The binder covered a mixed surface on a lipocalin family protein from Bacteroidota. This surface comprised a helix near the N-terminus, parts of several strands, and loops bearing aromatic and acidic side chains. All structures were modelled, and effects on binding were predicted from those models rather than measured.

Target sequence: MKNLLLIAAFFTLVLSSCRQQNALNISDYVDHWEISTTFKTYNNSTIKIDSIENEYKITDGYNQVLIVTTEKNPVFKQGKELTDLYSTKSLLIELDTLDNSITAETPSHSRLFRQLIAFSPDYGITPLDKGEKITFIRKDKNIWIVESDIYDFTFNGQLDFSTDQSWTNTINNY

The starting design, a 66-residue minibinder with four strands, was the first parent sequence: MSNRRIRGEKTPLEEDDKTIIYLVLNIIDNRGENPTRTIILAIWEKDKETGEWRLLEILSRERFPL

The predicted pose of the binder on its target:
């Protein structure tokens, strides 16, 4: 603990002298992004979250769970490689079968989170913001209609939770 | 179960200014055959109008095998 305080004080002194730094331009290094989105559905489950360790687990429970994970892989320009730009963003969604509809702005018995694992100050697991637009309408016992306009998670359609499923879409973004 | 984990600490550069921070990140990456731990110290700036972060400088970056 004392060593961390000494390290922080040292960095503070050094950084004060360099305060007028210009931002790094990531676009100088990256030619394009390979983007992979994976959908996983679980029945009879619950999400256990440890927001201090930024981890989650899917365990046995009474609800339906949707995990949507987008991975962005940089493809670097020749000779411009910059490590640690790989990012993983996830929506962690637990749908309570007592609800007939759920929105991010007015959640009830359902739980809605995002996870970011990236070189970013916004890393970790947090609840969805109230301004984020995702809705679920239950059509049947195991079937939900979803509409999401959340950045990096734009999708709509029908989710069937009667069996555990997984599928992945991949695109290149130039 | 994630193949990557991350812990970190954010410290404002000035005591009453939350728009520029020191960021210490500890990233564990278990993907592939060569798992690693990366420790990064960087300065980030938050755009007051959009709330988005911009990377100003990477002060140090060290990678270790696990």
């Amino acid at each position: 603990m004392k060593n961390l305080l000494l390290i922080a004080a040292f960095f503070t002194l050094v950084l004060s002298s360099c305060r007028q730094q210009n931002a790094l331009n990531i676009s100088d290094y990256v030619d394009h992004w390979e983007i992979s989105t994976t959908f996983k559905t679980y029945n009879n489950s619950t999400i256990k979250i440890d927001s201090i360790e930024n981890e989650y687990k899917i365990t046995d429970g009474y609800n339906q769970v949707l995990i949507v994970t987008t991975e962005k892989n940089p493809v670097f320009k020749q000779g411009k490689e910059l490590t640690d730009l790989y990012s993983t963003k996830s929506l962690l969604i637990e749908l309570d079968t007592l609800d007939n509809s759920i929105t991010a702005e007015t959640p009830s018995h359902s739980r809605l989170f995002r996870q970011l694992i990236a070189f970013s100050p916004d890393y970790g697991i947090t609840p969805l913001d109230k301004g984020e637009k995702i809705t679920f309408i239950r059509k049947d016992k195991n079937i939900w209609i979803v509409e999401s306009d959340i950045y990096d998670f734009t999708f709509n359609g029908q989710l069937d939770f009667s069996t555990d499923q997984s599928w992945t879409n991949t695109i290149n973004n130039y | 179960m994630s193949n990557r984990r991350i812990r970190g600490e954010k410290t404002p550069l000035e005591e009453d200014d939350k728009t520029i921070i020191y960021l210490v990140l500890n990233i564990i990456d278990n993907r592939g055959e060569n798992p690693t731990r990366t420790i990064i110290l960087a300065i980030w700036e938050k755009d007051k109008e959009t709330g988005e972060w911009r990377l100003l400088e990477i002060l140090s970056r060290e990678r270790f095998p696990l």

## Mutant I58F

Binder I58, in the fourth strand, rested against target L24 and F119. The predicted effect of I58F was negative, and isoleucine stayed. Phenylalanine reached F119 but no longer L24, suggesting that the flat ring fitted between them less well than a branched aliphatic group.

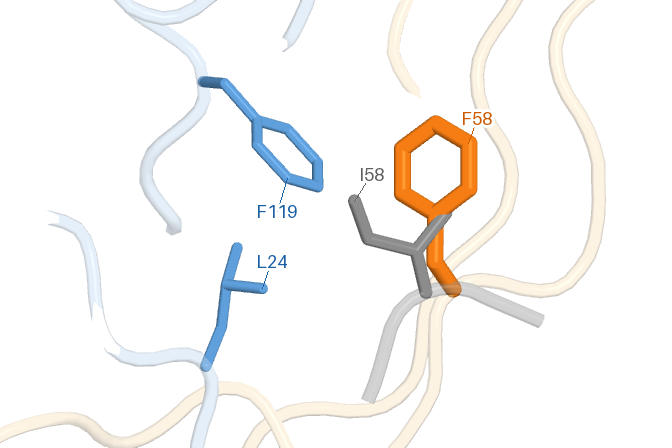
I58F beside target L24 and F119, with the old side chain gray, the new one orange and target residues blue. In every panel, a dashed line is a polar contact in that particular model; the description keeps to bonds found in a majority of the models.

## Mutant L59V

The next binder residue, L59, only grazed L15 of the target helix. L59V had a negative predicted effect and was dropped. Valine made no lasting target contact, and binder R4 lost its hydrogen bond to the backbone of target I117. The shorter reach may have mattered, though so faint an original contact explains little.

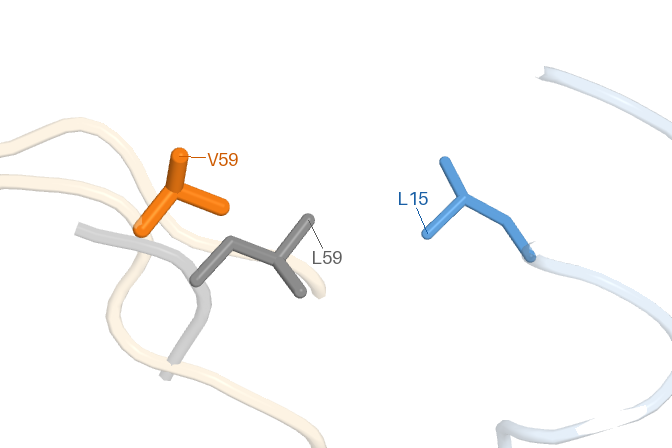
L59V near target L15.

## Mutant I40R

In the binder's third strand, I40 lay against target D84 and F119. For I40R the predicted effect was positive, and this mutant became the parent sequence. Arginine kept both contacts and added a hydrogen bond to the F119 backbone. The binder also shifted, bringing its D16 and T19 into polar contact with target R19. A long side chain with a cationic tip probably suited a site that combined an aromatic ring with an acid.

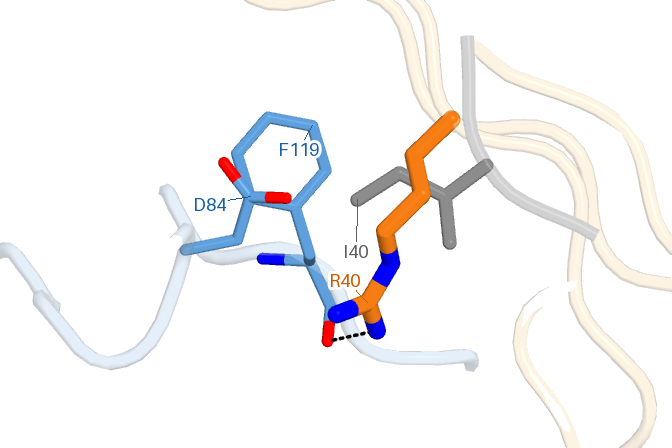
I40R with target D84 and F119.

## Mutant R40E

R40E reversed the charge of the binder arginine that touched target D84 and hydrogen-bonded to the F119 backbone. The predicted effect was strongly negative, so arginine remained. Glutamate hardly reached F119 and lost D84. Its carboxylate was probably repelled by D84, and it could not donate a hydrogen bond to a backbone carbonyl.

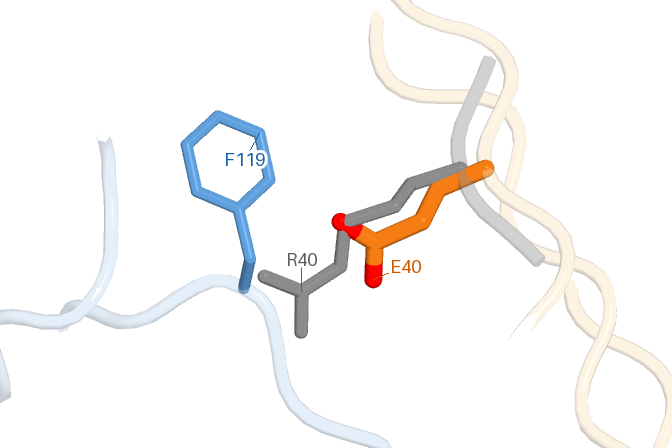
R40E near target F119, with the parent binder superimposed on the mutant's pose.

## Mutant M1L

The binder's N-terminal M1 brushed target I58. M1L was predicted to be neutral and was not kept. Leucine settled against target Y56, but a hydrophobic contact at a presumably mobile chain end seemed to be worth little.

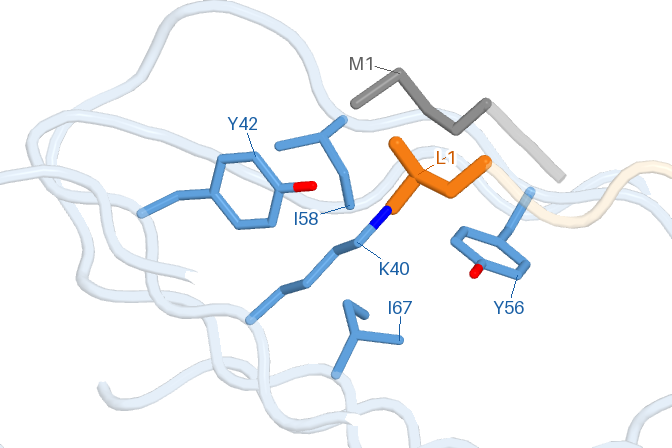
M1L among target K40, Y42, Y56, I58 and I67.

## Mutant E57K

Binder E57, in the fourth strand, made glancing contact with target C18 and Q21. E57K left predicted binding essentially unchanged, and the parent sequence stood. Lysine only skimmed target S17 and Q21, so neither charge appeared to have a close partner.

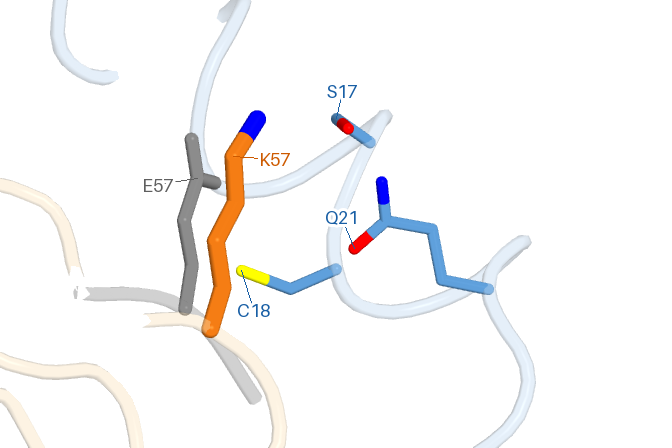
E57K near target S17, C18 and Q21.

## Mutant E57R

E57R replaced the same binder glutamate at the fringe of target C18 and Q21. Its predicted effect was negligible, and it was set aside. Arginine formed no persistent target contact, consistent with a position peripheral to the interface.

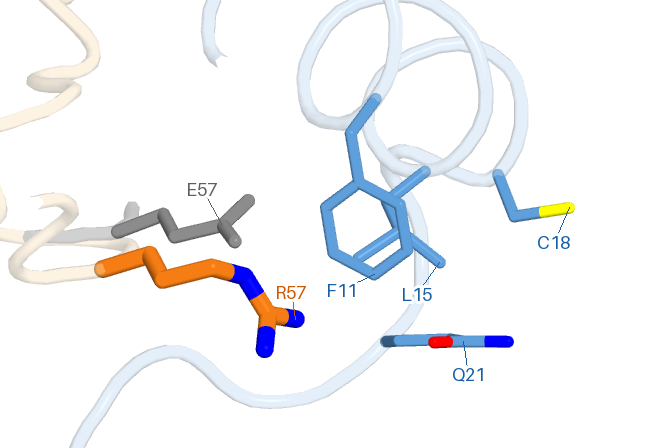
E57R with target F11, L15, C18 and Q21.

## Mutant I6E

In the binder's first strand, I6 nestled against target I117, A118 and Y123. The substitution I6E had a positive predicted effect and joined I40R in the parent sequence. Glutamate still touched Y123, now lay against target N54, and hydrogen-bonded to N54 and the A118 backbone. Its own backbone paired with that of target E53. The site had looked hydrophobic, but it evidently offered hydrogen-bond donors that a carboxylate could use and an isoleucine side chain could not.

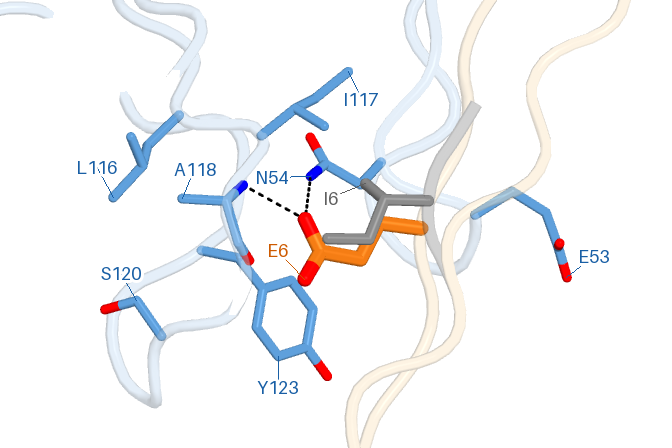
I6E amid target E53, N54, L116, I117, A118, S120 and Y123.

## Mutant E14V

Binder E14, in the first strand, held target R19 through packing, a salt bridge and a backbone hydrogen bond. No appreciable effect was predicted for E14V, which was not adopted. Valine kept the backbone bond and leaned on both R19 and target L15. The added nonpolar contact may have offset the lost salt bridge.

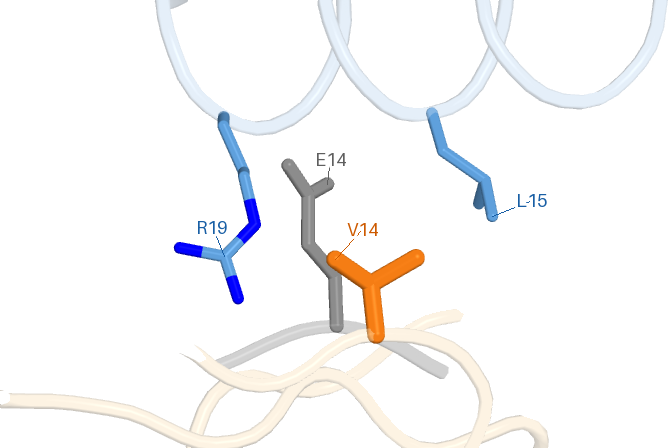
E14V beside target L15 and R19.

## Mutant R40K

In this parent sequence, binder R40 lay against target D84 and F119 and hydrogen-bonded to the backbone of each. R40K proved neutral in the prediction, and arginine was retained. Lysine preserved the packing and replaced the backbone bonds with a salt bridge to D84. Length and positive charge therefore seemed more important than the guanidinium group itself.

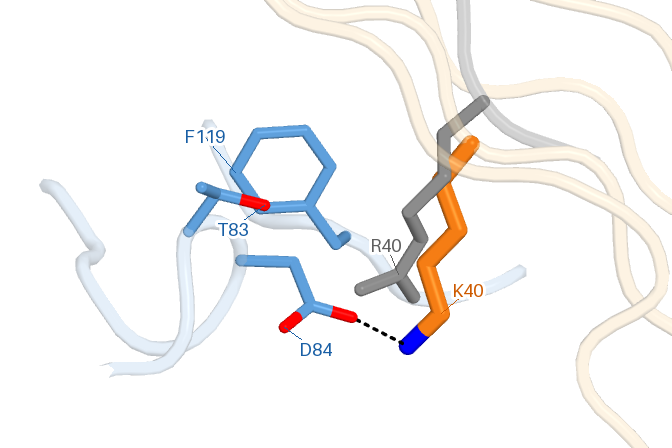
R40K with target T83, D84 and F119.

## Mutant R54L

Binder R54, in the fourth strand, rested on target A23. The predicted effect of R54L was neutral, leaving the parent sequence as it was. Leucine made the same contact, which suggests that the small alanine needed only some aliphatic surface opposite it.

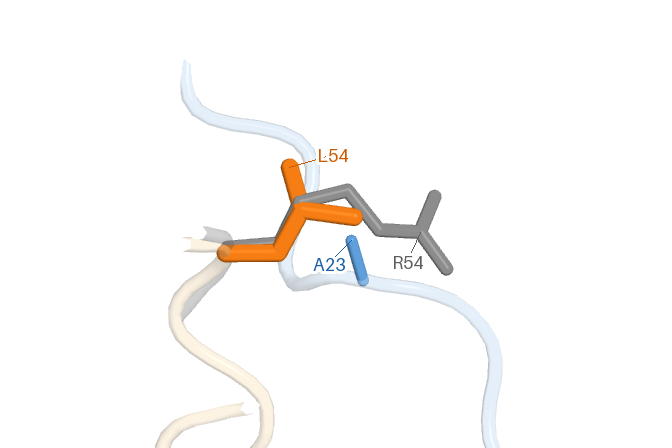
R54L next to target A23.

## Mutant M1R

Binder M1 by now lay against target K57. M1R made no real difference to predicted binding, and methionine stayed. Arginine touched target Y42, Y56, K57 and I58 only lightly. As with leucine, the terminus seemed indifferent to its side chain.

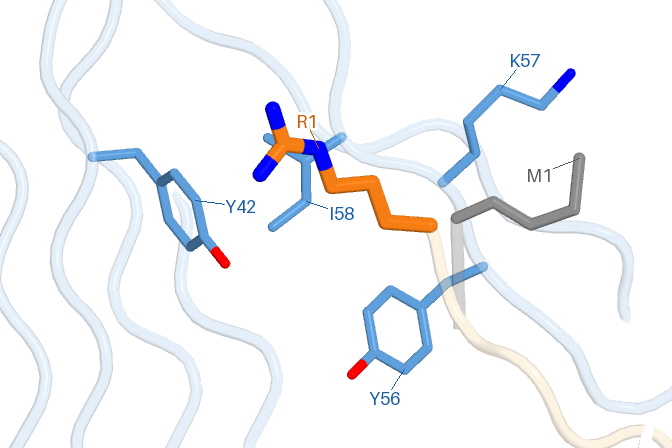
M1R near target Y42, Y56, K57 and I58.

## Mutant E6R

Binder E6 hydrogen-bonded to target N54 and the backbones of E53 and A118, and also touched Y123. With E6R, the predicted effect was large and negative, and glutamate was kept. Arginine merely grazed target I52, while binder R4 and R5 lost their hold on target T88, I117 and E55. A bulkier group that donates hydrogen bonds, where the glutamate had accepted them, probably unseated this part of the first strand.

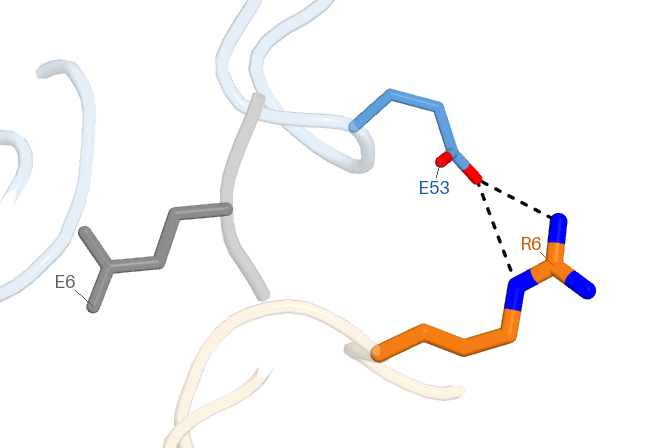
E6R near target E53, with the parent binder superimposed on the mutant's pose.

## Mutant N26T

In the binder's second strand, N26 contacted target F119 and hydrogen-bonded to the S120 backbone. N26T had a strongly negative predicted effect and was discarded. Threonine still touched F119, but the S120 bond disappeared, as did the bond from binder W53 to target D122. The shorter, branched side chain apparently could not stand in for the amide.

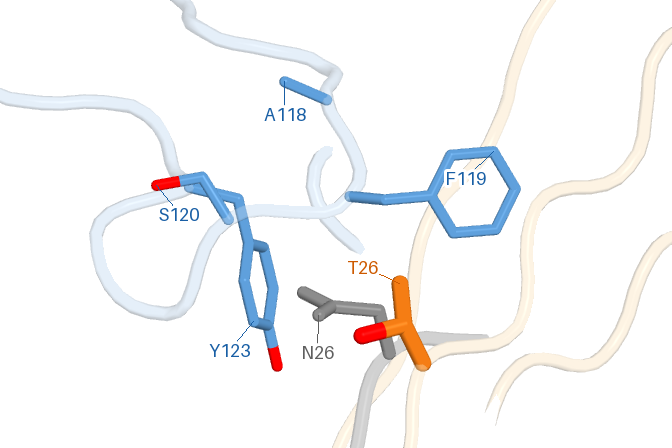
N26T with target A118, F119, S120 and Y123.

## Mutant G8W

Binder G8, in the first strand, formed a backbone hydrogen bond with target Y123. The effect predicted for G8W was sharply negative, so glycine remained. Tryptophan spread across target F119, S120, P121 and Y123, but the backbone bond was lost. The binder moved, and its R4 and R5 let go of target T88, I117 and E55. The ring's bulk probably prevented the close approach that glycine allowed.

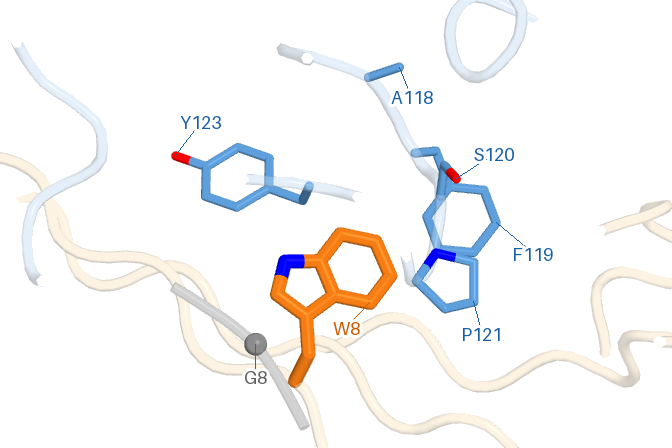
G8W among target A118, F119, S120, P121 and Y123.

## Mutant S2Y

Binder S2, in the N-terminal loop, sat against target Y56. Predicted binding was about the same with S2Y, which was not carried forward. Tyrosine made only fleeting contact with Y56, perhaps because the chain end was too mobile to hold the rings together.

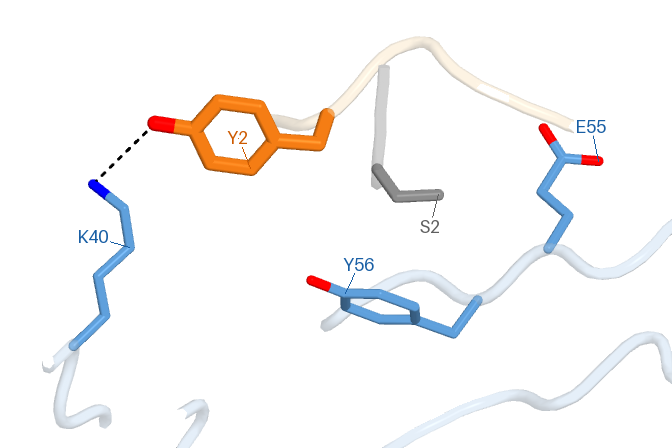
S2Y near target K40, E55 and Y56.

## Mutant L13M

Binder L13, in the first strand, lay across F11 and L15 of the target helix. L13M had a neutral predicted effect, and leucine stayed. Methionine kept L15 but lost F11, implying that the F11 contact contributed little.

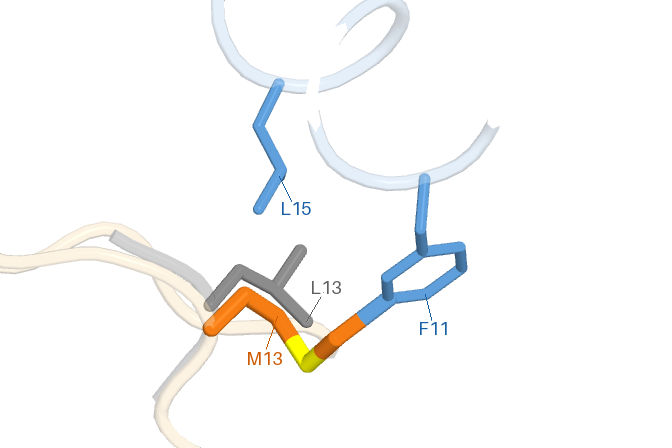
L13M beside target F11 and L15.

## Mutant R40V

R40V replaced the binder arginine that packed against target D84 and F119 and bonded to their backbones. The predicted effect was heavily negative, and the parent sequence was retained. Valine touched only F119. Short and uncharged, it lacked what arginine and lysine shared, which supports the inference that this position needed a cation able to reach the D84 region.

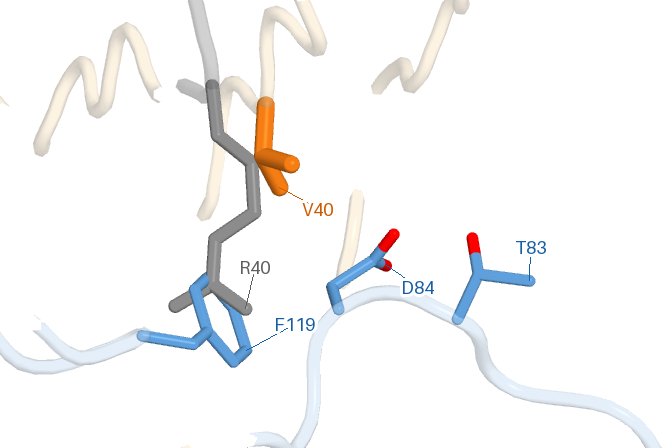
R40V with target T83, D84 and F119.

## Mutant N26D

N26D put a carboxylate in place of the binder amide at the position that touched target F119 and bonded to the S120 backbone. A large negative effect was predicted, and asparagine was kept. The mutant could not be placed reliably on the target, so its contacts are unknown. Aspartate has nearly the shape of asparagine but is charged and lacks the NH2 donor. Together with the threonine result, this suggested a need for the amide itself.

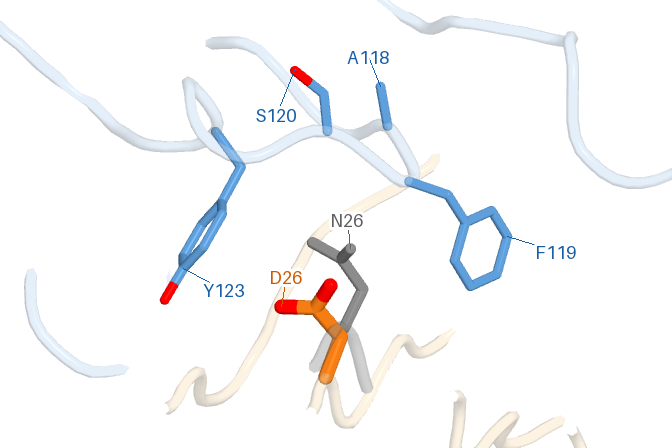
N26D near target A118, F119, S120 and Y123, with the mutant superimposed on the parent's pose.

## The target's preferences

The best design overall was I6E+I40R. Its predicted binding was far better than that of the starting design, and its interface was modelled with confidence.

Final sequence: MSNRRERGEKTPLEEDDKTIIYLVLNIIDNRGENPTRTIRLAIWEKDKETGEWRLLEILSRERFPL

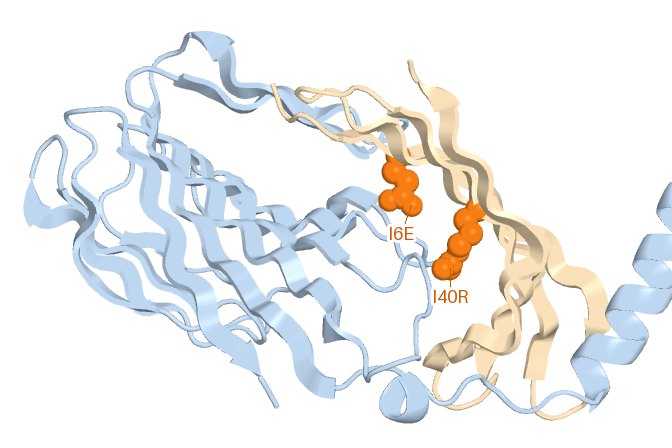
The final complex, with the target pale blue, the binder pale orange and the side chains that differ from the start as orange spheres.

The predictions favored a binder that met the target loop from A118 to Y123 with well-placed hydrogen bonds as well as packing, through binder positions 6, 8, 26 and 40. Position 6 did best with glutamate, bonded to target N54 and the A118 backbone. Position 8 favored glycine, with its backbone close to Y123, and position 26 favored asparagine, bonded to the S120 backbone. Position 40 called for a long cation, arginine or lysine, spanning target F119 and D84.

The models argued most strongly against arginine at binder position 6, tryptophan at 8, threonine or aspartate at 26, and an acid or a short hydrophobic residue at 40. They also preferred isoleucine to phenylalanine at 58 and leucine to valine at 59. Binder positions 1, 2, 13, 14, 54 and 57 tolerated the substitutions tried, with no predicted gain.